# Fitting a minibinder to a helical site on pyruvate carboxyltransferase

A protein surface that mixes charged and greasy side chains poses a chemical problem. Covering the greasy ones is generally favorable, but it can also strip water from nearby charges, which then need new partners. The target here, pyruvate carboxyltransferase from Capnocytophaga, offers such a site, with leucines and aromatic rings among glutamates and lysines.

Target sequence, possibly a single domain of the protein: MTNNNLQLIECVTIANEDYLQSLLAVGFYALALKAELHPLVSHLDFSNTKTKILLLDDELPTIEKQGITISSLATAYQAGITRFYSAIKGYGGYLPTEKLLTFFQAQHHPMDINLLAFESAYNEALHQVTTNR

Starting minibinder, 92 residues: HILLREVAEGIERFKAEASAEEVLKLMPAVMNAYALALKLVKSKEEKDELDKHVLNVRAARDDYDGSEEDRQAFIKAAENFYAFAKKVIESN

Predicted structure:
């Protein structure tokens, strides 16, 4: 009951079609978007991904709303929590996705994450933030 | 091997001029060499050690803030990965 129950959900904090497309290659369970970003979804190619789109009306699950921090991650996982909301670098007050992935790999937990695709998405996220300051 | 050369050259560029941008450029090279080495490991022990080394590089990237301590930690992790990946790749 390990990797089949794990639901890694990337919270999208950068409204960019190329970035969203790069996230679809990673293998997240879902991308969580505010509903106002729905028009961007219509331009995405889903042919090579199983990643779902979750459109949320409310604020996306930050660390505060989720109640899980990096320091409490091991406790939450051992308590049977399998759904984790994160964002690359934690932009916007989220669990940092890269540290979440490192945690699960260190637990020897099998993941359906394409690590090369993740590095591409990670770089694009940082590029978008630095060019849009 | 070209994938190994890209890692080695990236490490040398980072040593010469450390920056967060150079860390980000090096990670795809590391992951490409990892993917090749992973196909060539001959035992569970080799696979586990390869995975440990790539995890250490990723952890050093995750924590990089531009300090000299972070610079040294990233170089060490990257060099340890390179040495083991080279051993695996070149023994085939």
């Amino acid at each position: 009951m390990t990797n089949n129950n794990l639901q890694l959900i990337e919270c999208v904090t950068i409204a960019n079609e190329d970035y969203l497309q790069s996230l679809l290659a990673v293998g997240f369970y879902a991308l969580a978007l505010k509903a106002e970003l729905h028009p961007l979804v219509s331009h995405l190619d889903f042919s090579n991904t199983k990643t779902k789109i979750l459109l949320l009306d409310d604020e996306l699950p930050t660390i505060e709303k989720q109640g899980i921090t990096i320091s409490s991650l091991a406790t939450a996982y051992q308590a049977g929590i399998t759904r984790f909301y994160s964002a690359i670098k934690g932009y916007g007050g989220y669990l940092p996705t890269e540290k979440l992935l490192t945690f699960f790999q260190a637990q020897h937990h099998p993941m359906d994450i394409n690590l090369l695709a993740f590095e591409s998405a990670y770089n694009e996220a940082l590029h978008q933030v630095t060019t849009n300051r | 091997h070209i994938l190994l050369r890209e890692v080695a050259e990236g490490i040398e560029r980072f040593k010469a001029e450390a920056s967060a941008e150079e860390v980000l450029k090096l990670m795809p090279a590391v992951m490409n060499a990892y993917a090749l080495a992973l196909k060539l490991v001959k035992s569970k022990e080799e696979k586990d050690e390869l995975d440990k080394h790539v995890l250490n590089v990723r952890a050093a990237r995750d924590d990089y803030d531009g300090s000299e301590e972070d610079r040294q930690a990233f170089i060490k992790a990257a060099e340890n990965f390179y040495a083991f990946a080279k051993k695996v790749i070149e023994s085939n």

All structures and binding outcomes below come from computation, and none has been measured.

At the start, binder helix 2 sets Leu24 against target Tyr122, Asn123 and Leu126, Met27 against target Glu119, and Met31 against target Leu115. Binder helix 3 contributes Leu55, Arg58, Arg61, Asp62 and Asp63. Each mutant is made from the running best and compared with it.

## Helix 2 and the surface beyond the interface

What does M31R do in binder helix 2?

Prediction: The mutant ranks far worse. Binder Met31 rests on target Leu115, and with arginine the calculation finds no reliable bound arrangement. A likely reason is the cost of pressing a charged group against a leucine, which cannot replace the water it loses.

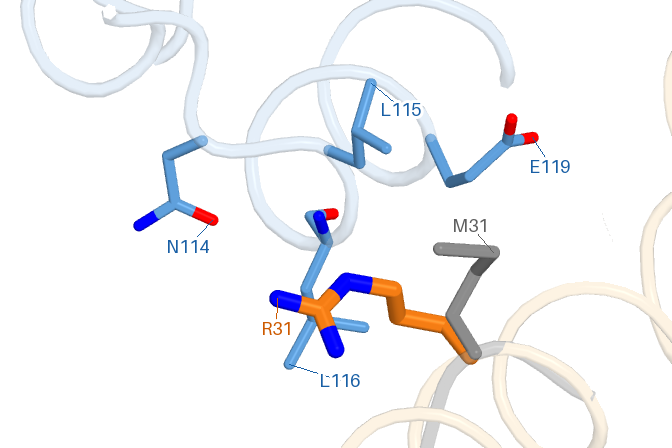
M31R, laid onto the earlier design's pose, with the old side chain gray, the new one orange, and target Asn114, Leu115, Leu116 and Glu119 blue. Each close-up shows one of several predicted models, with close polar atoms joined by dashes; the discussion ignores those that don't recur across predictions.

How does K87M, in helix 4, fare?

Prediction: It is predicted to be harmless, ranking about the same, and is not kept. Neither lysine nor methionine makes lasting contact with the target, which probably explains why removing this charge matters so little.

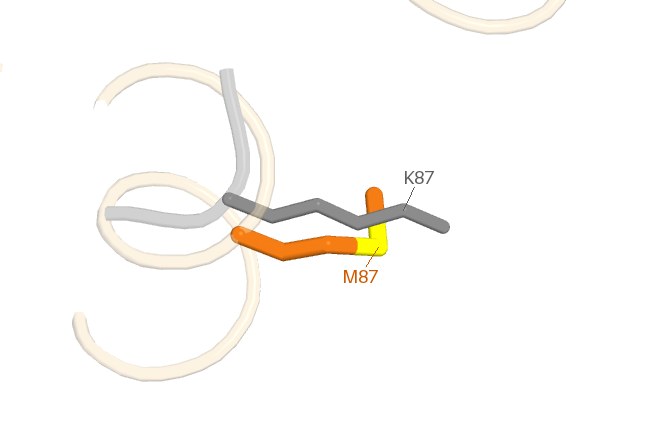
K87M, with no target residue near enough to draw.

## Helix 3 and its neighbors on helix 2

What follows from D62L, in helix 3?

Prediction: The calculation strongly disfavors it. Binder Asp62 lies against target Glu98 and Lys99 and hydrogen-bonds to Thr102, whereas the mutant cannot be placed with confidence. Leucine has a similar branched shape but no side-chain hydrogen bonding, so it may be a poor match for this polar patch.

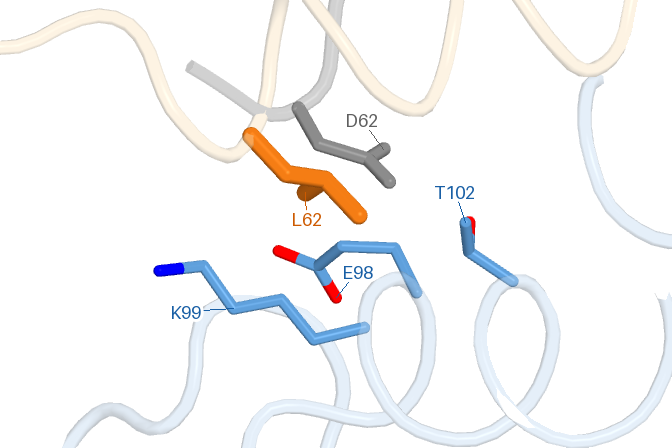
D62L beside target Glu98, Lys99 and Thr102.

How do R58K and D62P do together in helix 3?

Prediction: The pair ranks worse. Binder Arg58 hydrogen-bonds to target Gln105 and leans on Leu115, while binder Asp62 bonds to target Thr102. No dependable complex emerges for the mutant. Lysine has less reach than arginine, and proline tends to disrupt helices, so either could be responsible.

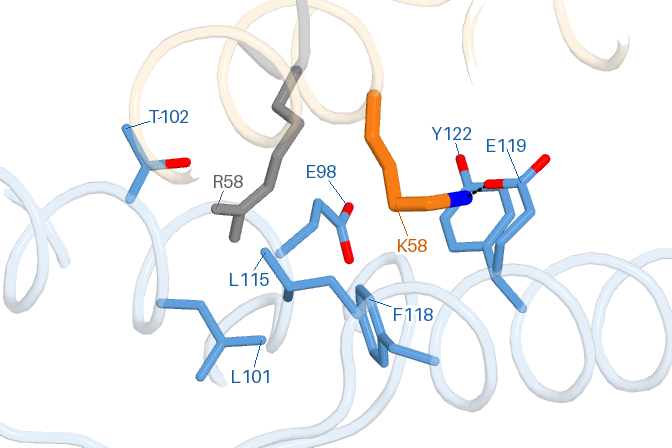
R58K among target residues including Glu98, Thr102, Leu115 and Glu119.

What happens with L24I in helix 2 plus L55K in helix 3?

Prediction: This is computed to be highly unfavorable. Binder Leu24 covers target Tyr122, Asn123 and Leu126, with a backbone hydrogen bond to Asn123, and binder Leu55 covers target Thr102, Gln105 and Ala106. The mutant's placement is uncertain. Isoleucine moves a branch next to the backbone and lysine brings charge into a packed spot, but their effects cannot be separated.

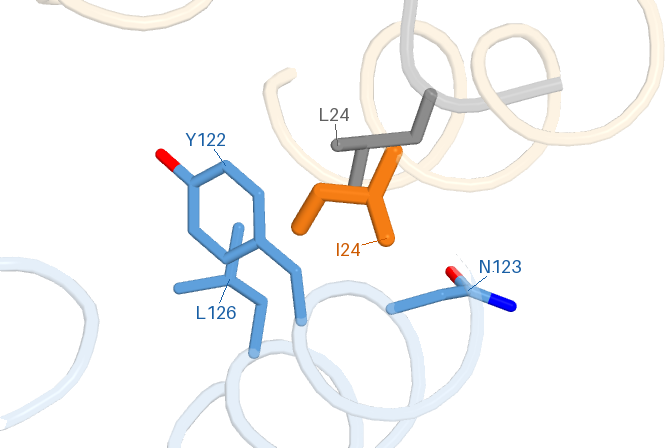
L24I beside target Tyr122, Asn123 and Leu126.

Where does L55V with R61Y rank?

Prediction: It ranks about level with the running best and is not carried forward. Binder Val55 keeps target Gln105 and Ala106 but no longer reaches Thr102. Binder Tyr61 lies on target Tyr122 as Arg61 does, without the salt bridge to Glu119.

Elsewhere, binder Arg58 leaves target Leu115 and takes up a salt bridge to Glu119. Binder Tyr34 gains a hydrogen bond to target Gln105, binder Asp48 meets target His108, and binder Leu24 loses target Tyr122. These gains and losses may roughly cancel.

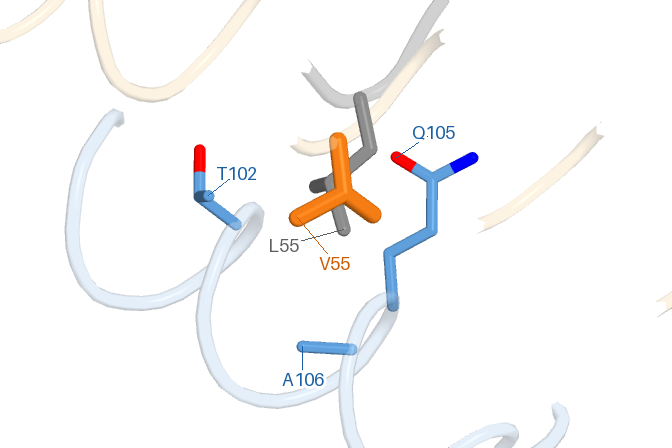
L55V beside target Thr102, Gln105 and Ala106.

What is the effect of D51L with L55K, both in helix 3?

Prediction: The combination is predicted to be very harmful. Binder Asp51 has no stable target partner, while Leu55 sits on target Thr102, Gln105 and Ala106. The mutant yields no trustworthy pose. Both mutants containing L55K fare badly, which casts suspicion on the lysine, although neither tests it alone.

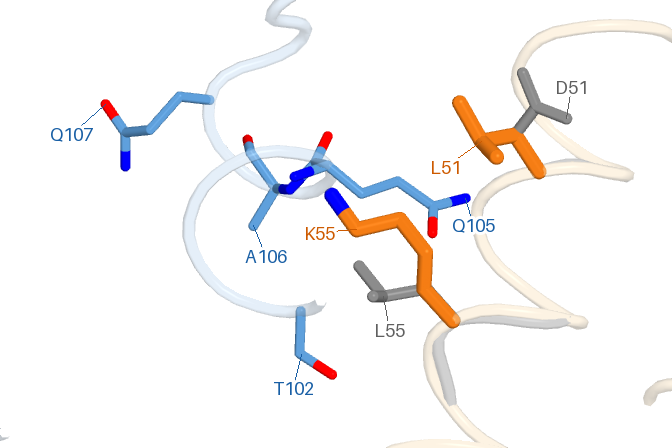
L55K and D51L, laid onto the earlier design's pose, near target Thr102, Gln105, Ala106 and Gln107.

How does the binder respond to M27H in helix 2 and R58H in helix 3?

Prediction: The mutant is disfavored by the calculation. Binder Met27 contacts target Glu119, and binder Arg58 reaches target Gln105 and Leu115. With the histidines, the bound arrangement is unresolved. These short, polar rings may span the gap less well, though the loss cannot be assigned to either one.

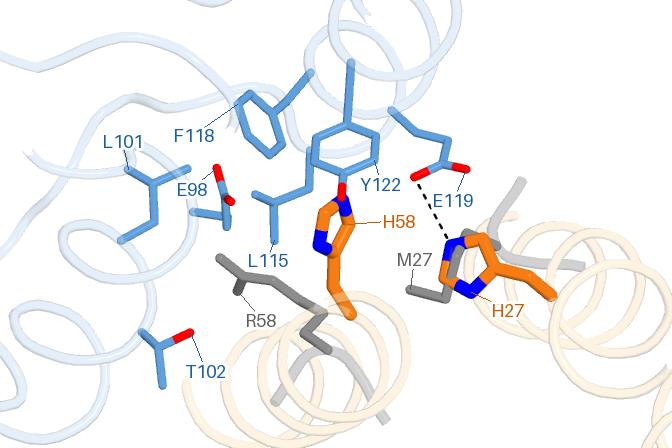
R58H and M27H with target residues including Leu115, Phe118, Glu119 and Tyr122.

What about R58D alone?

Prediction: It ranks far worse. The contacts of binder Arg58 with target Gln105 and Leu115 give way to a complex too uncertain to interpret. Aspartate is much shorter and would put negative charge near target Glu98 and Glu119, so lost packing and repulsion are both plausible.

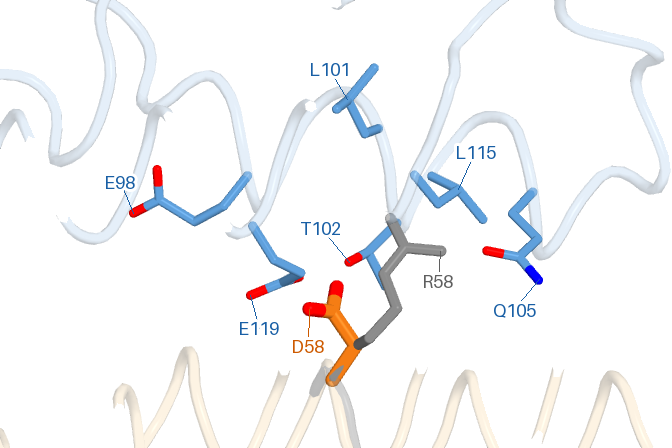
R58D, laid onto the earlier design's pose, near target Glu98, Gln105, Leu115 and Glu119.

What comes of V54L in helix 3 with D70E in helix 4?

Prediction: The pair is predicted to be helpful, and this mutant replaces the starting design as the running best. Binder Val54 grazes target Gln105, whereas Leu54 grazes target Leu115. Binder position 70 has no persistent target contact in either form.

Nearby, binder Arg58 gives up target Leu115 for contact with Thr102 and a salt bridge to Glu119. Binder Met31 also takes over from Met27 against target Glu119. The larger leucine may encourage this rearrangement, but the mutated residues' own contacts explain little, and neither mutation can claim the gain.

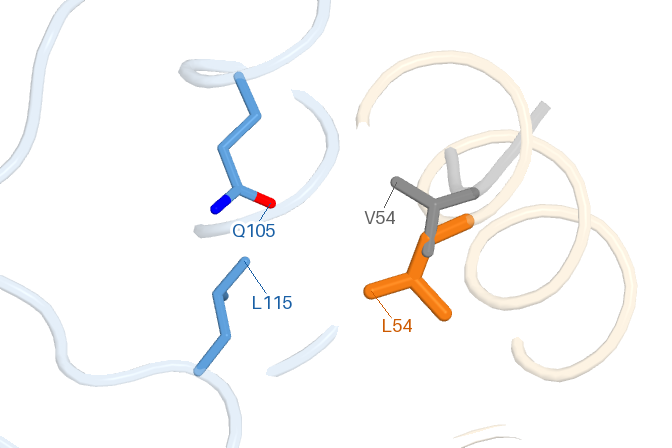
V54L near target Gln105 and Leu115.

How do L54R and D62T fare in helix 3?

Prediction: Together they are computed to be very unfavorable. Binder Leu54 lightly brushes target Leu115. Binder Asp62 still contacts target Lys99 and bonds to Thr102, while lying against the like-charged Glu98. The mutant has no convincing docked position. Arginine near the greasy leucine could be costly, but this pair alone cannot show which mutation is at fault.

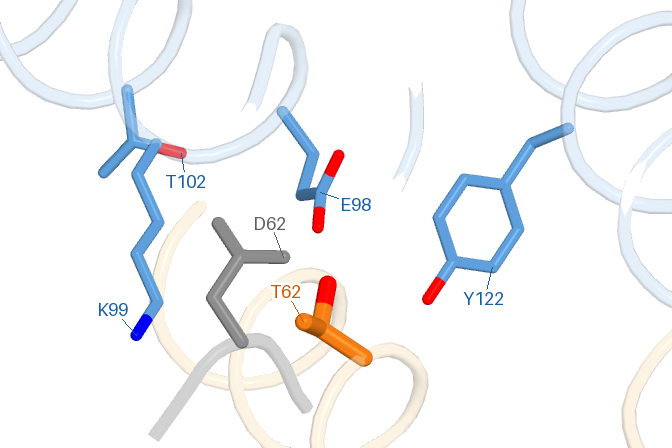
D62T with target Glu98, Lys99, Thr102 and Tyr122.

What do A35E in helix 2 and R61H in helix 3 bring?

Prediction: They are predicted to be very harmful. Binder Ala35 just reaches target Leu116, and binder Arg61 pairs with target Glu119 while resting on Tyr122. The mutant's contacts cannot be read reliably. Glutamate would put charge beside a leucine, and histidine, short and mostly neutral, is unlikely to preserve the salt bridge.

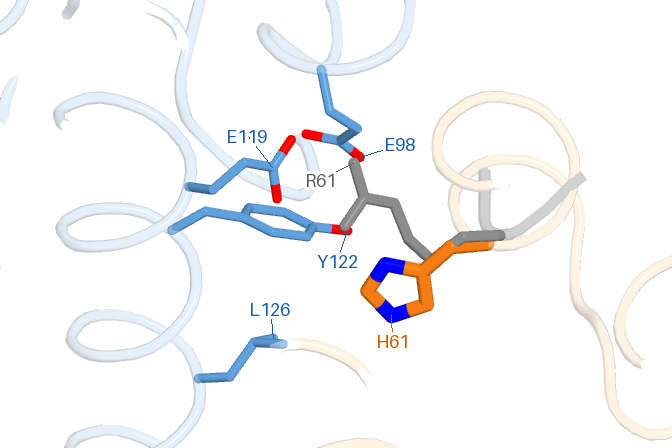
R61H with target Glu98, Glu119, Tyr122 and Leu126.

And P28Q in helix 2, combined with R61F?

Prediction: This mutant ranks far worse. Binder Pro28 only skims target Asn123, while binder Arg61 engages target Glu119 and Tyr122. No well-defined complex is found after the change. Phenylalanine cannot form a salt bridge, but the mutant containing R61Y lacks that bridge too and holds its rank. The glutamine or the changed background may therefore contribute.

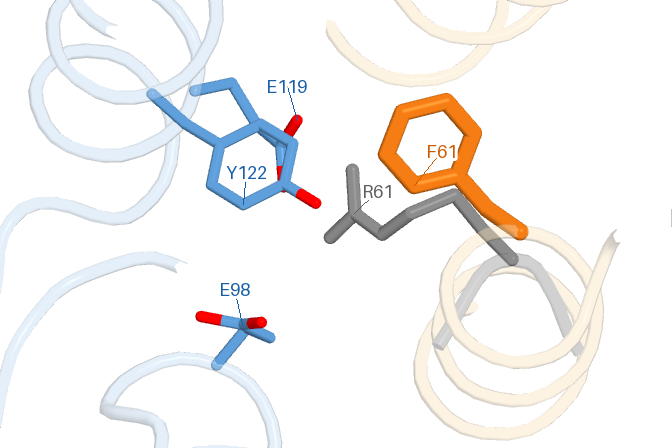
R61F near target Glu98, Glu119 and Tyr122.

What does D63M do in helix 3?

Prediction: It is computed to be unfavorable. Binder Asp63 has only marginal contact with target Lys99 in the running best, and Met63 has no consistent partner. Losing the attraction between opposite charges may matter even when the side chains hardly meet.

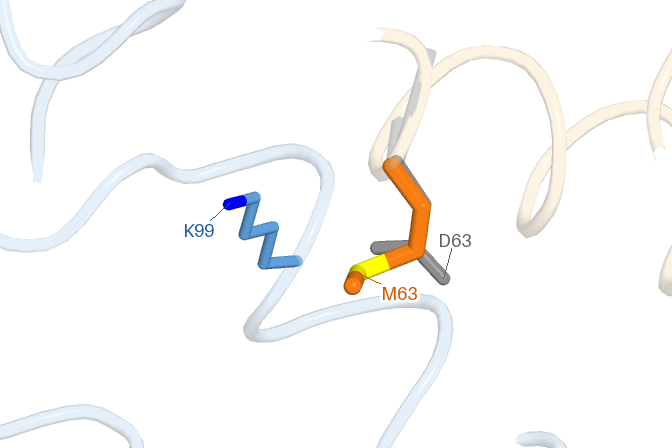
D63M near target Lys99.

## The middle of helix 3

How does L55Y compare with the running best?

Prediction: It is strongly disfavored. Binder Leu55 fits against target Thr102, Gln105 and Ala106, but Tyr55 makes only glancing contact with the latter two. Binder Arg58 also loses its contact with target Thr102. A bigger side chain gives less packing here, suggesting that the rigid ring does not fit this spot.

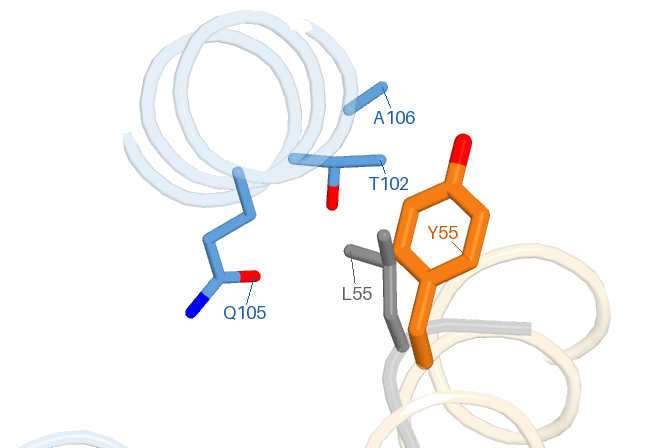
L55Y beside target Thr102, Gln105 and Ala106.

What is the outcome of R58F?

Prediction: The mutant ranks far better and becomes the running best. Binder Arg58 contacts target Thr102, hydrogen-bonds to Gln105 and forms a salt bridge with Glu119. Phe58 gives up those polar bonds and lies against target Phe118 and Glu119.

Binder Tyr34 and Asp51 now reach target Leu115, and binder Asp48 gains a backbone hydrogen bond to target Gln105. Meanwhile, binder Leu55 loses target Ala106 and binder Asp62 loses target Lys99. The likely lesson is that the ring covers hydrophobic surface without the cost of burying a charge. A residue that makes a salt bridge is not necessarily the best occupant of its position.

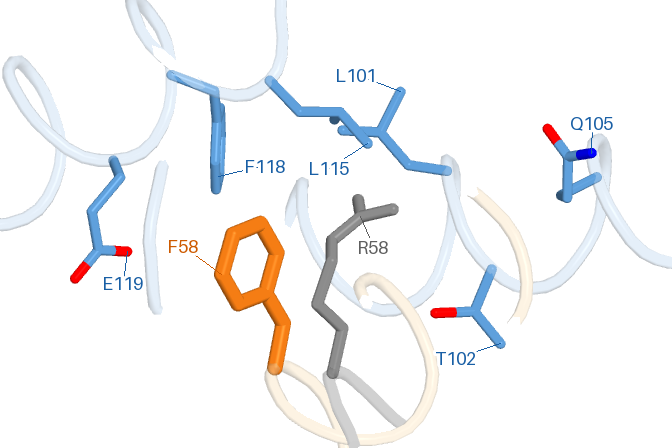
R58F among target Leu101, Thr102, Gln105, Leu115, Phe118 and Glu119.

## Helix 4 and the adjoining turns of helix 3

Does A73L, in helix 4, change the ranking?

Prediction: It is computed to be about neutral and is not retained. Neither alanine nor leucine holds a contact with the target, so the added bulk seems to have little bearing on the interface.

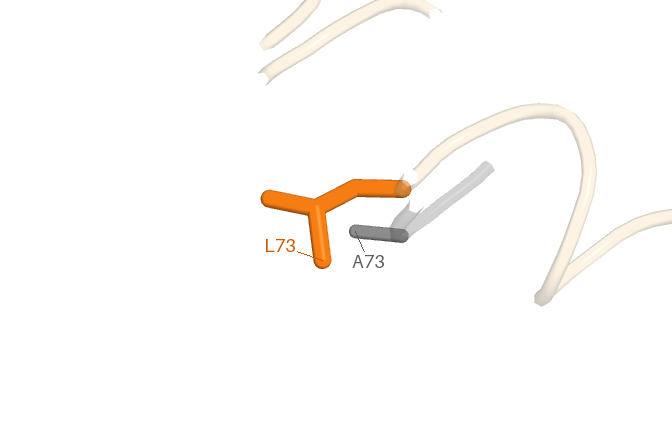
A73L, with no target residue close enough to show.

What happens when A59Y accompanies D62T in helix 3?

Prediction: The calculation favors the pair, and both mutations are kept. Binder Ala59 scarcely reaches target Thr102, whereas Tyr59 spreads over target Lys99 and Thr102. Binder Asp62, by now hydrogen-bonded to target Tyr122, sits against the like-charged Glu98. Thr62 instead hydrogen-bonds to target Glu98 and also contacts Pro96.

Wider coverage and relief of charge repulsion could both help, but neither is isolated. D62T also appears in the much poorer mutant with L54R, a reminder not to judge a mutation from one pairing.

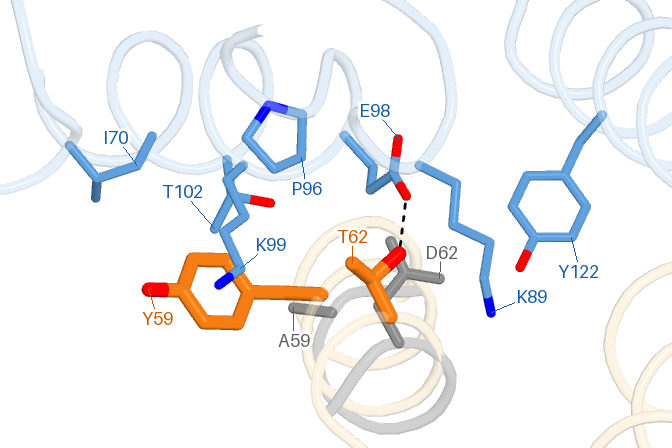
D62T and A59Y with target residues including Pro96, Glu98, Lys99 and Thr102.

## The whole interface

This last mutant is the overall best. It carries V54L, R58F, A59Y, D62T and D70E, ranks far better than the starting design, and has a confidently predicted interface.

Final sequence: HILLREVAEGIERFKAEASAEEVLKLMPAVMNAYALALKLVKSKEEKDELDKHLLNVFYARTDYDGSEEERQAFIKAAENFYAFAKKVIESN

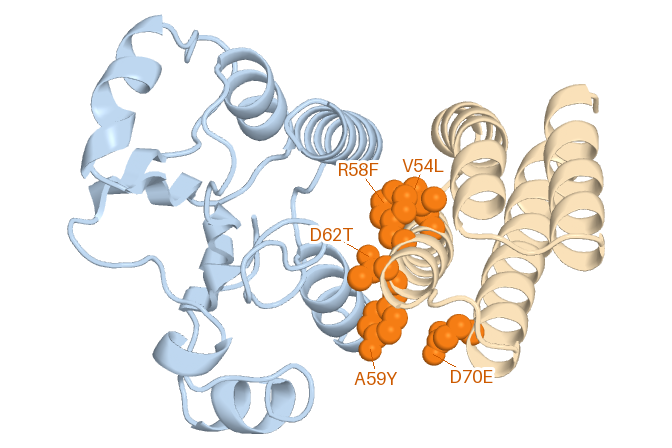
The final complex, with the target pale blue, the binder pale orange, and side chains that differ from the start as orange spheres.

The predictions favor a hydrophobic center on binder helix 3. The clearest evidence is for phenylalanine at 58, which ends up against target Glu98, Leu115, Phe118 and Glu119. Binder position 55 suits an aliphatic side chain, with leucine covering target Leu101, Thr102, Gln105 and Leu115, and valine tolerated alongside R61Y. Binder Tyr34, Asp51 and Leu54 also surround target Leu115. From helix 2, binder Met31 covers target Leu116 and Glu119, and binder Leu24 meets target Leu126.

Around that center, the favored design complements the target's charges. Binder Arg61 pairs with target Glu119, binder Asp63 pairs with target Lys99, and the neutral binder Thr62 hydrogen-bonds to target Glu98. Its companion mutation supplies Tyr59, whose ring lies across target Lys99 and Thr102.

The single mutations argue against arginine at binder position 31, tyrosine at 55, aspartate at 58, leucine at 62 and methionine at 63. Less directly, the paired mutations warn against new charges at 35, 54 and 55, and against proline at 62. Overall, the predictions favor well-fitted nonpolar side chains over target Leu115 and Phe118, with polar partners for the charges around them.